# An antibody Fv against a Thiodictyon DUF2442 protein

A histidine, set beside a cysteine in a loop between strands, was the most distinctive residue of this site on the DUF2442 domain-containing protein from Thiodictyon. Nothing was assayed: all structures and effects on binding were model predictions.

Target sequence: MTGSVKGKAVHFDDRFLHVELEDGRIISTPMLWYTDLQSATMRELKNCVFICHGTGIEWPDLDYHLSIESMLAFHSERQAA

Starting Fv: VH: QVQLKQSDAELVKPGASVKISCKASGYTYDWDRDHWVKQKPEQGLDWIGYILPETGIIKYNEKFKDKVTLTADKSSSTASMHLNSLTSEDSAVYFCKRDEAHDEYWGQGTTLTVSS VL: DILMTQSHKFMSTSVGDRVSITCKASQDLGNLLAWYQQKPGRSPKVLIYSAFTRNTGVPDRFTGSGSGTDFTLTISNVQSEDLTDYFCQQLFNTPRTFGVGTKLELK

Modelled complex:
Amino acid sequence: MTGSVKGKAVHFDDRFLHVELEDGRIISTPMLWYTDLQSATMRELKNCVFICHGTGIEWPDLDYHLSIESMLAFHSERQAA
Amino acid sequence: QVQLKQSDAELVKPGASVKISCKASGYTYDWDRDHWVKQKPEQGLDWIGYILPETGIIKYNEKFKDKVTLTADKSSSTASMHLNSLTSEDSAVYFCKRDEAHDEYWGQGTTLTVSS
Amino acid sequence: DILMTQSHKFMSTSVGDRVSITCKASQDLGNLLAWYQQKPGRSPKVLIYSAFTRNTGVPDRFTGSGSGTDFTLTISNVQSEDLTDYFCQQLFNTPRTFGVGTKLELK
Repeated sequence: MTGSVKGKAVHFDDRFLHVELEDGRIISTPMLWYTDLQSATMRELKNCVFICHGTGIEWPDLDYHLSIESMLAFHSERQAA
Repeated sequence: QVQLKQSDAELVKPGASVKISCKASGYTYDWDRDHWVKQKPEQGLDWIGYILPETGIIKYNEKFKDKVTLTADKSSSTASMHLNSLTSEDSAVYFCKRDEAHDEYWGQGTTLTVSS
Repeated sequence: DILMTQSHKFMSTSVGDRVSITCKASQDLGNLLAWYQQKPGRSPKVLIYSAFTRNTGVPDRFTGSGSGTDFTLTISNVQSEDLTDYFCQQLFNTPRTFGVGTKLELK
């Protein structure tokens, strides 16, 4: 990867987190991967902003931060829970 | 080409209050947030907090929450930091940093000197 | 608060050398770390974000590596203008803490 993966928009539903990238791709990962997000209200979930030059997402009400690149990585430890 | 202009250096007495401003000039698309950072001479950087002007959300570093109040005025593209009850420990250079369109821009810094 | 440790406050080098500046976090950051350069009397300038991504206009002699808790900024072919201060900052949570800095000096 010659540069970082930069987000343009965040969408979600009760099953998936969707991140639209500046290059036109959409990354979708199960919401179940993100235990810190699962107890949040819809208002708290909608209140998210990009950080780190568009390569991360912050939910300020939850003090939760996610690297967009981490959505591309798959680790058995993340799923064991 | 965003440029951030901070207010001029301040020399103040202990116990006073001061307001440091940070105004963008040039064309801006997406003012995501404005951060404030403290630096004492020849020392590291302390993150003070940020404000998101669109929603009004503010996050403070706990060590500054009773010292600092952050505000933003979207119509003038200006963020401000109010420091109260000044002591010599507040003498420092204060920087604003603005996140816009996945870029970051820094103000030139504002030197605050608290001297009796 | 996440503690960011830069173990060397000062490092000596020569023009043309390769030098590595380290930063260790007290907890896993993933790649949510940035490196800054600061010249005397100036504001900080971001060199690297997301641990390894060079900001626009930053020379390719600056590289970032590492993830999790151990991060490195490497400067190959050091130039005289590189003899200044370097800070890491974590972007994993608030407060967004900085390392204390490493000053790169002429040997």

Numbering is sequential along each chain. Binder residues are marked heavy or light, and all others belong to the target. Each design was built on, and compared with, the best so far, called the incumbent.

## The light chain around C52 and H53

I would call the first design, light L32->G, T53->N and T94->V, a heavy loser in predicted binding. The original residues had packed against target C52 and S67 and hydrogen-bonded to S4 and D63, respectively. Glycine offers no side chain and valine no hydroxyl, but no reliable pose emerged to show which change mattered.

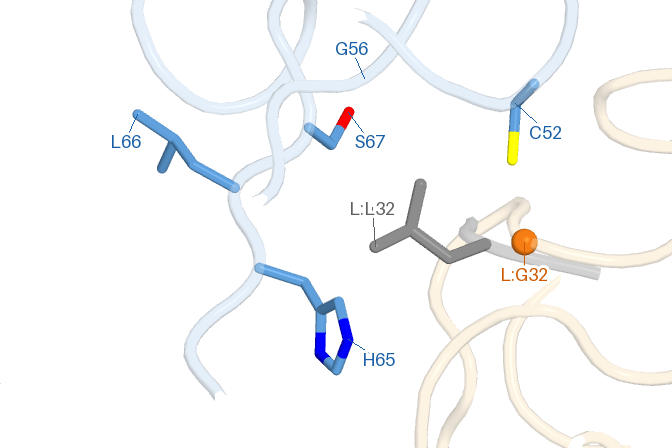
Light L32->G near target C52, H65 and S67, with the old side chain gray, the new orange and the target blue. Dashes in these pictures mark polar contacts in a single prediction; a bond that most other predictions lack is treated as absent in the text.

The design carrying heavy D103->G and light L91->F outperformed the incumbent in modelled binding and replaced it. Light F91 packed on C52 as leucine had, and heavy 103 still only grazed H53. Light V46 gained packing on H53, while heavy H102 lost its backbone hydrogen bond there. An aromatic ring may suit the cysteine's sulfur, though neither swap was tested alone.

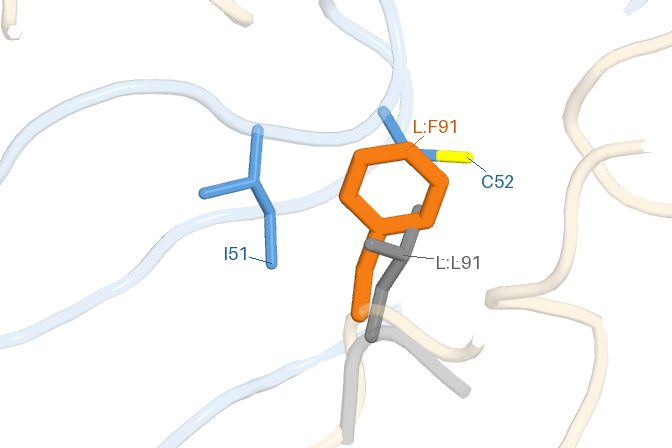
Light L91->F beside target I51 and C52.

Applied together, heavy A101->H with light Y49->T and N93->H were predicted to be highly detrimental. Light Y49 had hydrogen-bonded to K6 and lain across K6, C52, H53 and T55, whereas threonine reached only H53. Heavy H101 still packed on F50, but backbone bonds from heavy 100 and 101 to C52, H53 and G54 disappeared. Light 93 remained peripheral.

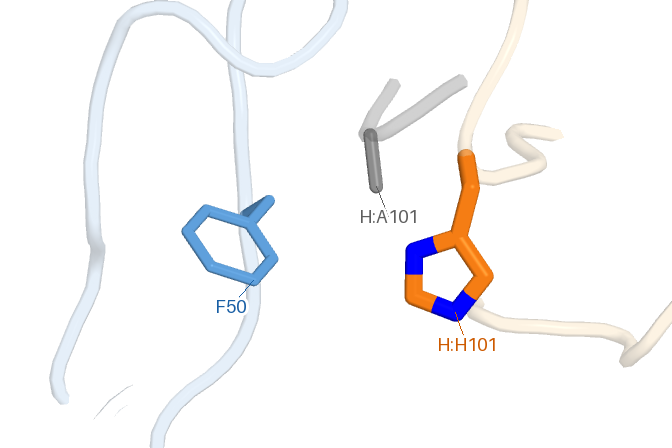
Heavy A101->H near target F50, with the old binder laid onto the new pose.

## The strands and their flanks

For predicted binding, heavy D32->E with light N55->T and R96->F was severely detrimental. The first two positions had scarcely met the target, but light R96 had formed a salt bridge with E58, which phenylalanine cannot do. That explanation remained tentative, since the complex could not be placed with confidence.

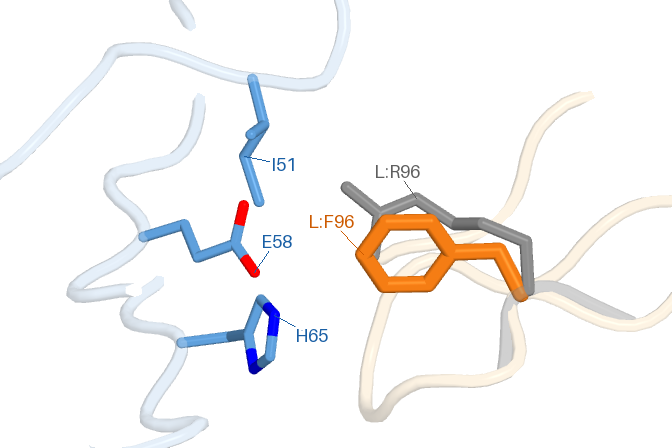
Light R96->F near target I51, E58 and H65.

Where heavy T55->Q joined light N31->Y, L32->N and L33->M, computed affinity fell sharply. No dependable pose remained. Light N31 had hydrogen-bonded to S67 and E69, and light L32 had packed on S67, so the swaps may have unsettled this loop's fit. The other two positions had made only glancing contact.

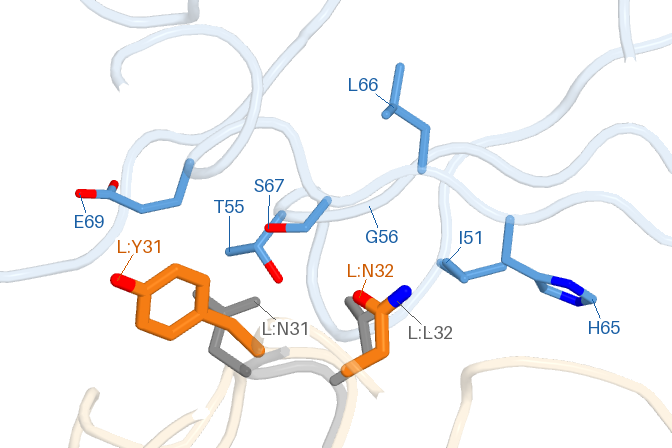
Light L32->N and N31->Y near target H65, L66, S67 and E69.

I would rate heavy L52->D with light Y49->I as another large predicted loss. Aspartate gave up most of leucine's packing on target V49, a nonpolar partner ill suited to a charge. Isoleucine retained only H53 among the tyrosine's contacts, and light V46 lost its hold on that histidine.

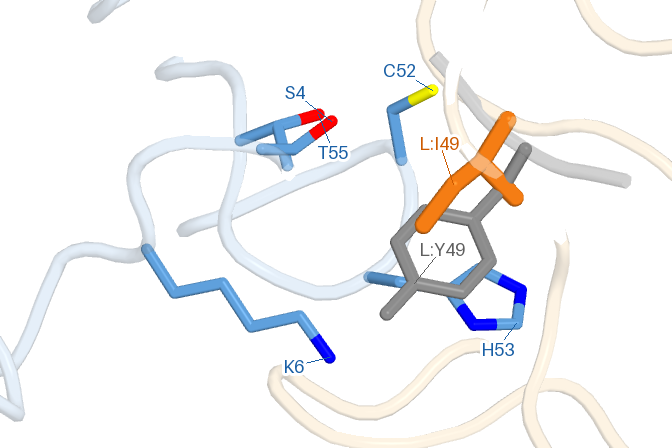
Light Y49->I near target K6, C52, H53 and T55.

## The surface around F50 and G54

With heavy A101->R and light G30->N, F92->H and N93->S, the binder surpassed the incumbent in predicted binding and took its place. Heavy R101 kept alanine's F50 packing and G54 backbone bond, and its long side chain added a hydrogen bond to the K8 backbone. Light N30 bonded to S67 through its backbone, while light N31 released S67 and E69. Light H92 preserved a backbone bond to H65, and light 93 stayed marginal. Credit could not be divided among the four.

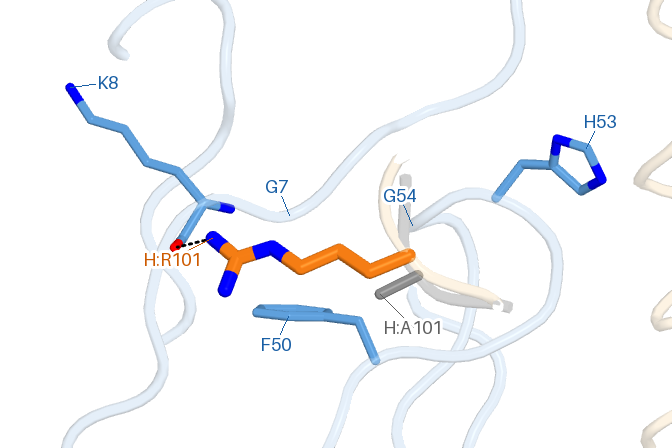
Heavy A101->R among target K8, F50 and G54.

Applied to this new incumbent, heavy R101->N with light N30->G and L32->Y was predicted to be very damaging. The model found no convincing arrangement. Asparagine lacks arginine's reach toward K8, and tyrosine may have crowded the space light L32 filled against C52 and S67.

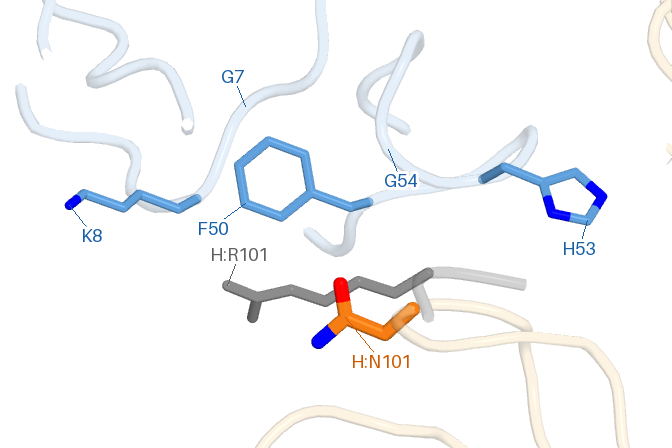
Heavy R101->N near target K8, F50 and G54.

## The region around E58

For modelled binding, heavy Y50->N with light H92->Q, T94->Y and R96->H was strongly unfavorable. Target E58 lost its hydrogen bond and packing with heavy Y50 and its salt bridge with light R96. Light Y94 bonded to E58 instead, and light H96 to H65, but these evidently did not compensate. Backbone bonds from light 92 to H65 and heavy R101 to G54 also vanished.

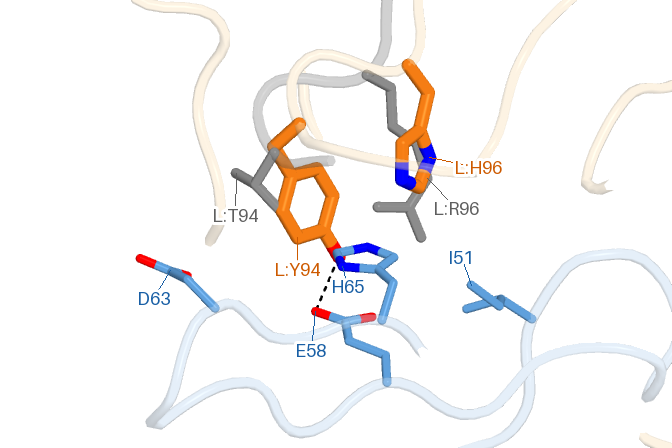
Light T94->Y and R96->H near target E58, D63 and H65.

Where heavy R33->L and light T53->N were made, predicted affinity was roughly preserved, and the incumbent stayed. Leucine kept the packing on V49 but surrendered the E58 salt bridge and F50 backbone bond. Light N53 no longer bonded to S4, and heavy R101 let go of K8. These polar contacts seemed dispensable, perhaps helped by new packing of heavy K59 on P60.

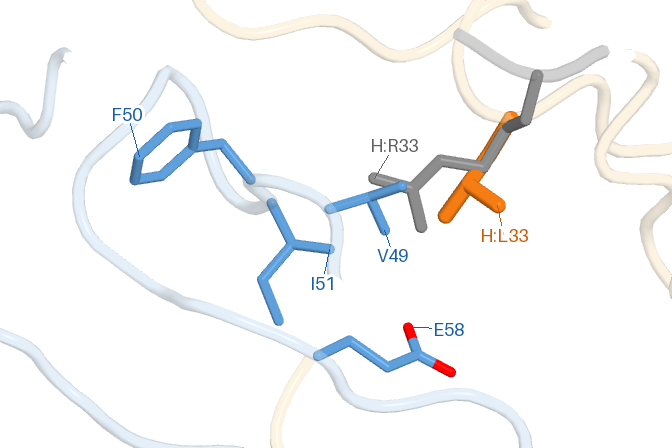
Heavy R33->L near target V49, F50 and E58.

## Both chains along the H53 loop

I would count heavy R101->K with light Y49->R and F91->M a major loser in computed binding. No trustworthy complex formed. Lysine retained the charge, but the light chain lost rings that had covered K6, H53, T55 and C52. The arginine introduced near target K6 might also have been repelled.

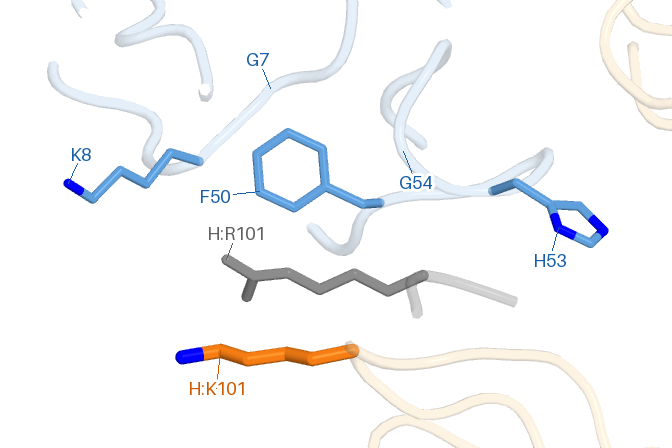
Heavy R101->K near target K8, F50 and G54, with the variant laid onto the earlier design's pose.

The design bearing heavy Y50->H and E104->Y fell far below the incumbent in predicted binding. Its pose was uncertain. Heavy Y50 had hydrogen-bonded to and packed on E58, and heavy E104 had done likewise with H53. Histidine is shorter than tyrosine, and a phenol is a poor mimic of a carboxylate, so either swap could have been responsible.

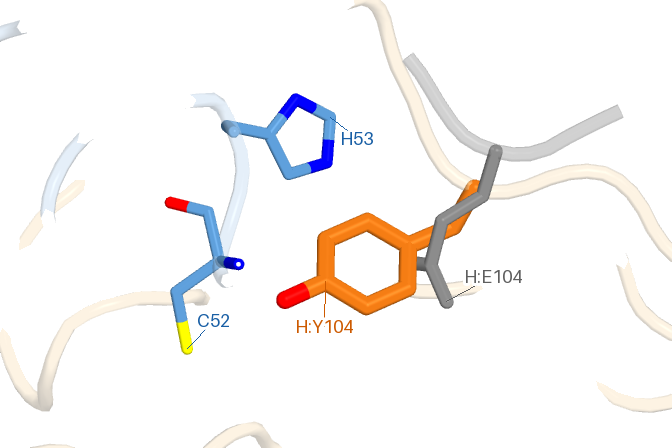
Heavy E104->Y beside target C52 and H53.

## The V49 patch and the rim

Applied together, heavy W31->V and R33->L were predicted to be about neutral, and were not retained. Both new side chains packed on V49, which the tryptophan had not steadily touched. Heavy 33 again lost its bonds to F50 and E58, suggesting that nonpolar contact could suffice there.

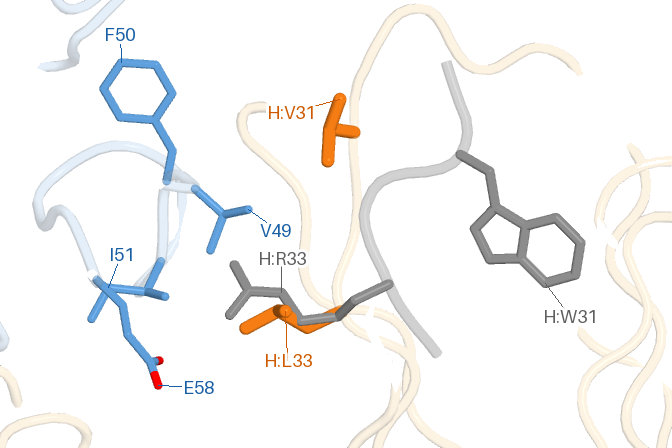
Heavy R33->L and W31->V near target V49, F50 and E58.

For computed binding, heavy R33->K and K59->R with light Y49->F and T53->I were detrimental, though not drastically. Heavy K33 kept the E58 salt bridge but lost the F50 bond, and heavy R59 still bonded to the P60 backbone. Light F49 preserved broad packing but, lacking a hydroxyl, lost the K6 bond. Light I53 traded bonds to S4 for packing on G3. The retained ring may have limited the damage.

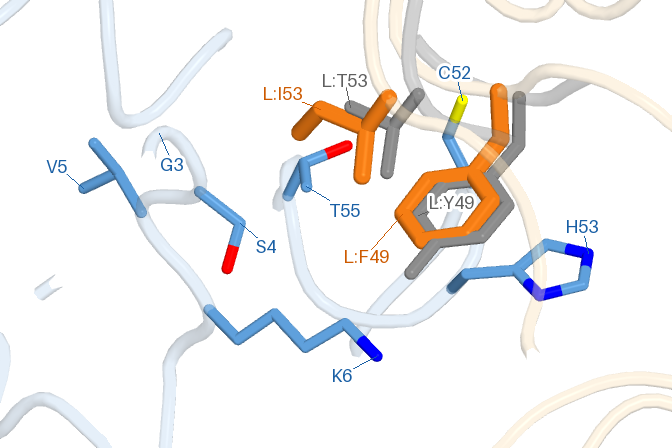
Light Y49->F and T53->I near target G3, S4, K6 and H53.

Where heavy D32->Y, I57->L and D99->E were made, predicted affinity climbed, and this design became the incumbent. Heavy E99, one methylene longer than the aspartate that had made no steady contact, packed on I51 and hydrogen-bonded to the C52 backbone. Heavy L57 kept P60 but left N47, heavy Y32 made no lasting contact, and heavy W31 settled on V49. These gains plausibly outweighed lost polar links, including the salt bridge from heavy R33 to E58.

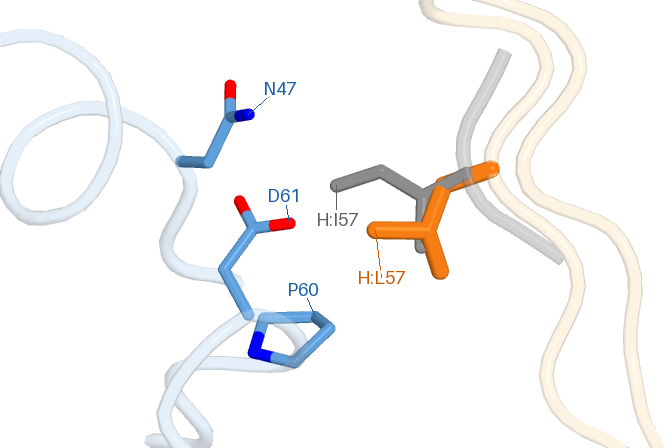
Heavy I57->L near target N47, P60 and D61.

I would judge heavy R101->Y with light Y49->L, S93->R and R96->P a substantial loser in predicted binding. The model could not settle on a pose. The swaps removed the salt bridges from heavy R101 to E22 and light R96 to E58, along with the ring spanning K6, H53 and T55. Proline may also have distorted its loop.

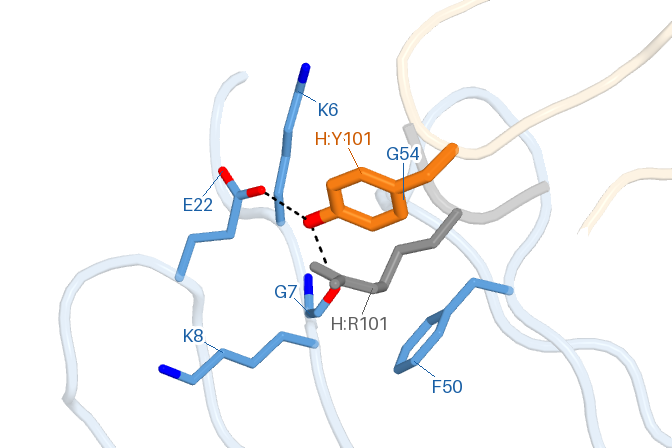
Heavy R101->Y near target K8, E22, F50 and G54.

## The whole interface

The best design carried heavy D32->Y, I57->L, D99->E, A101->R and D103->G, with light G30->N, L91->F, F92->H and N93->S. It was predicted to bind far better than the start, through a confidently modelled interface.

Final Fv: VH: QVQLKQSDAELVKPGASVKISCKASGYTYDWYRDHWVKQKPEQGLDWIGYILPETGLIKYNEKFKDKVTLTADKSSSTASMHLNSLTSEDSAVYFCKREERHGEYWGQGTTLTVSS VL: DILMTQSHKFMSTSVGDRVSITCKASQDLNNLLAWYQQKPGRSPKVLIYSAFTRNTGVPDRFTGSGSGTDFTLTISNVQSEDLTDYFCQQFHSTPRTFGVGTKLELK

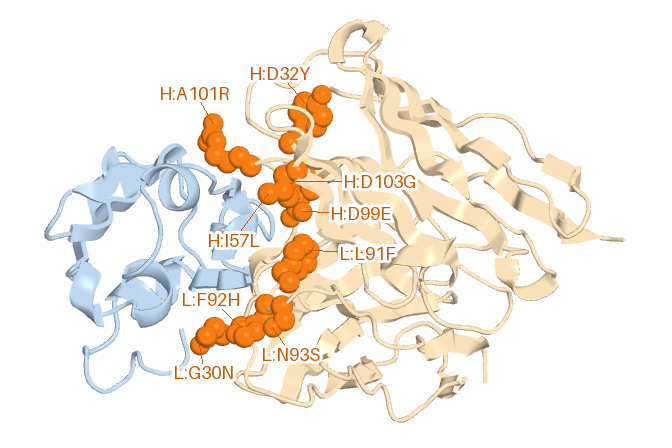
The final complex, with the target pale blue, the binder pale orange and the changed side chains as orange spheres.

Because swaps always came in groups, the preferences at single positions remain inferences. Around target I51 to T55, the predictions favored tyrosine at light 49, phenylalanine at light 91, leucine at light 32, and glutamates at heavy 99 and 104 to bond with the C52 backbone and H53. Arginine at heavy 101 suited F50 and E22, although lysine, asparagine, histidine and tyrosine there appeared only in much weaker predicted binders.

Target E58 was best served by heavy Y50 and light R96, while V49 favored nonpolar packing. The charge at heavy 33 and the hydroxyl at light 53 appeared optional. The predictions argued most consistently against removing the ring at light 49 or replacing light L32, light R96 or heavy Y50.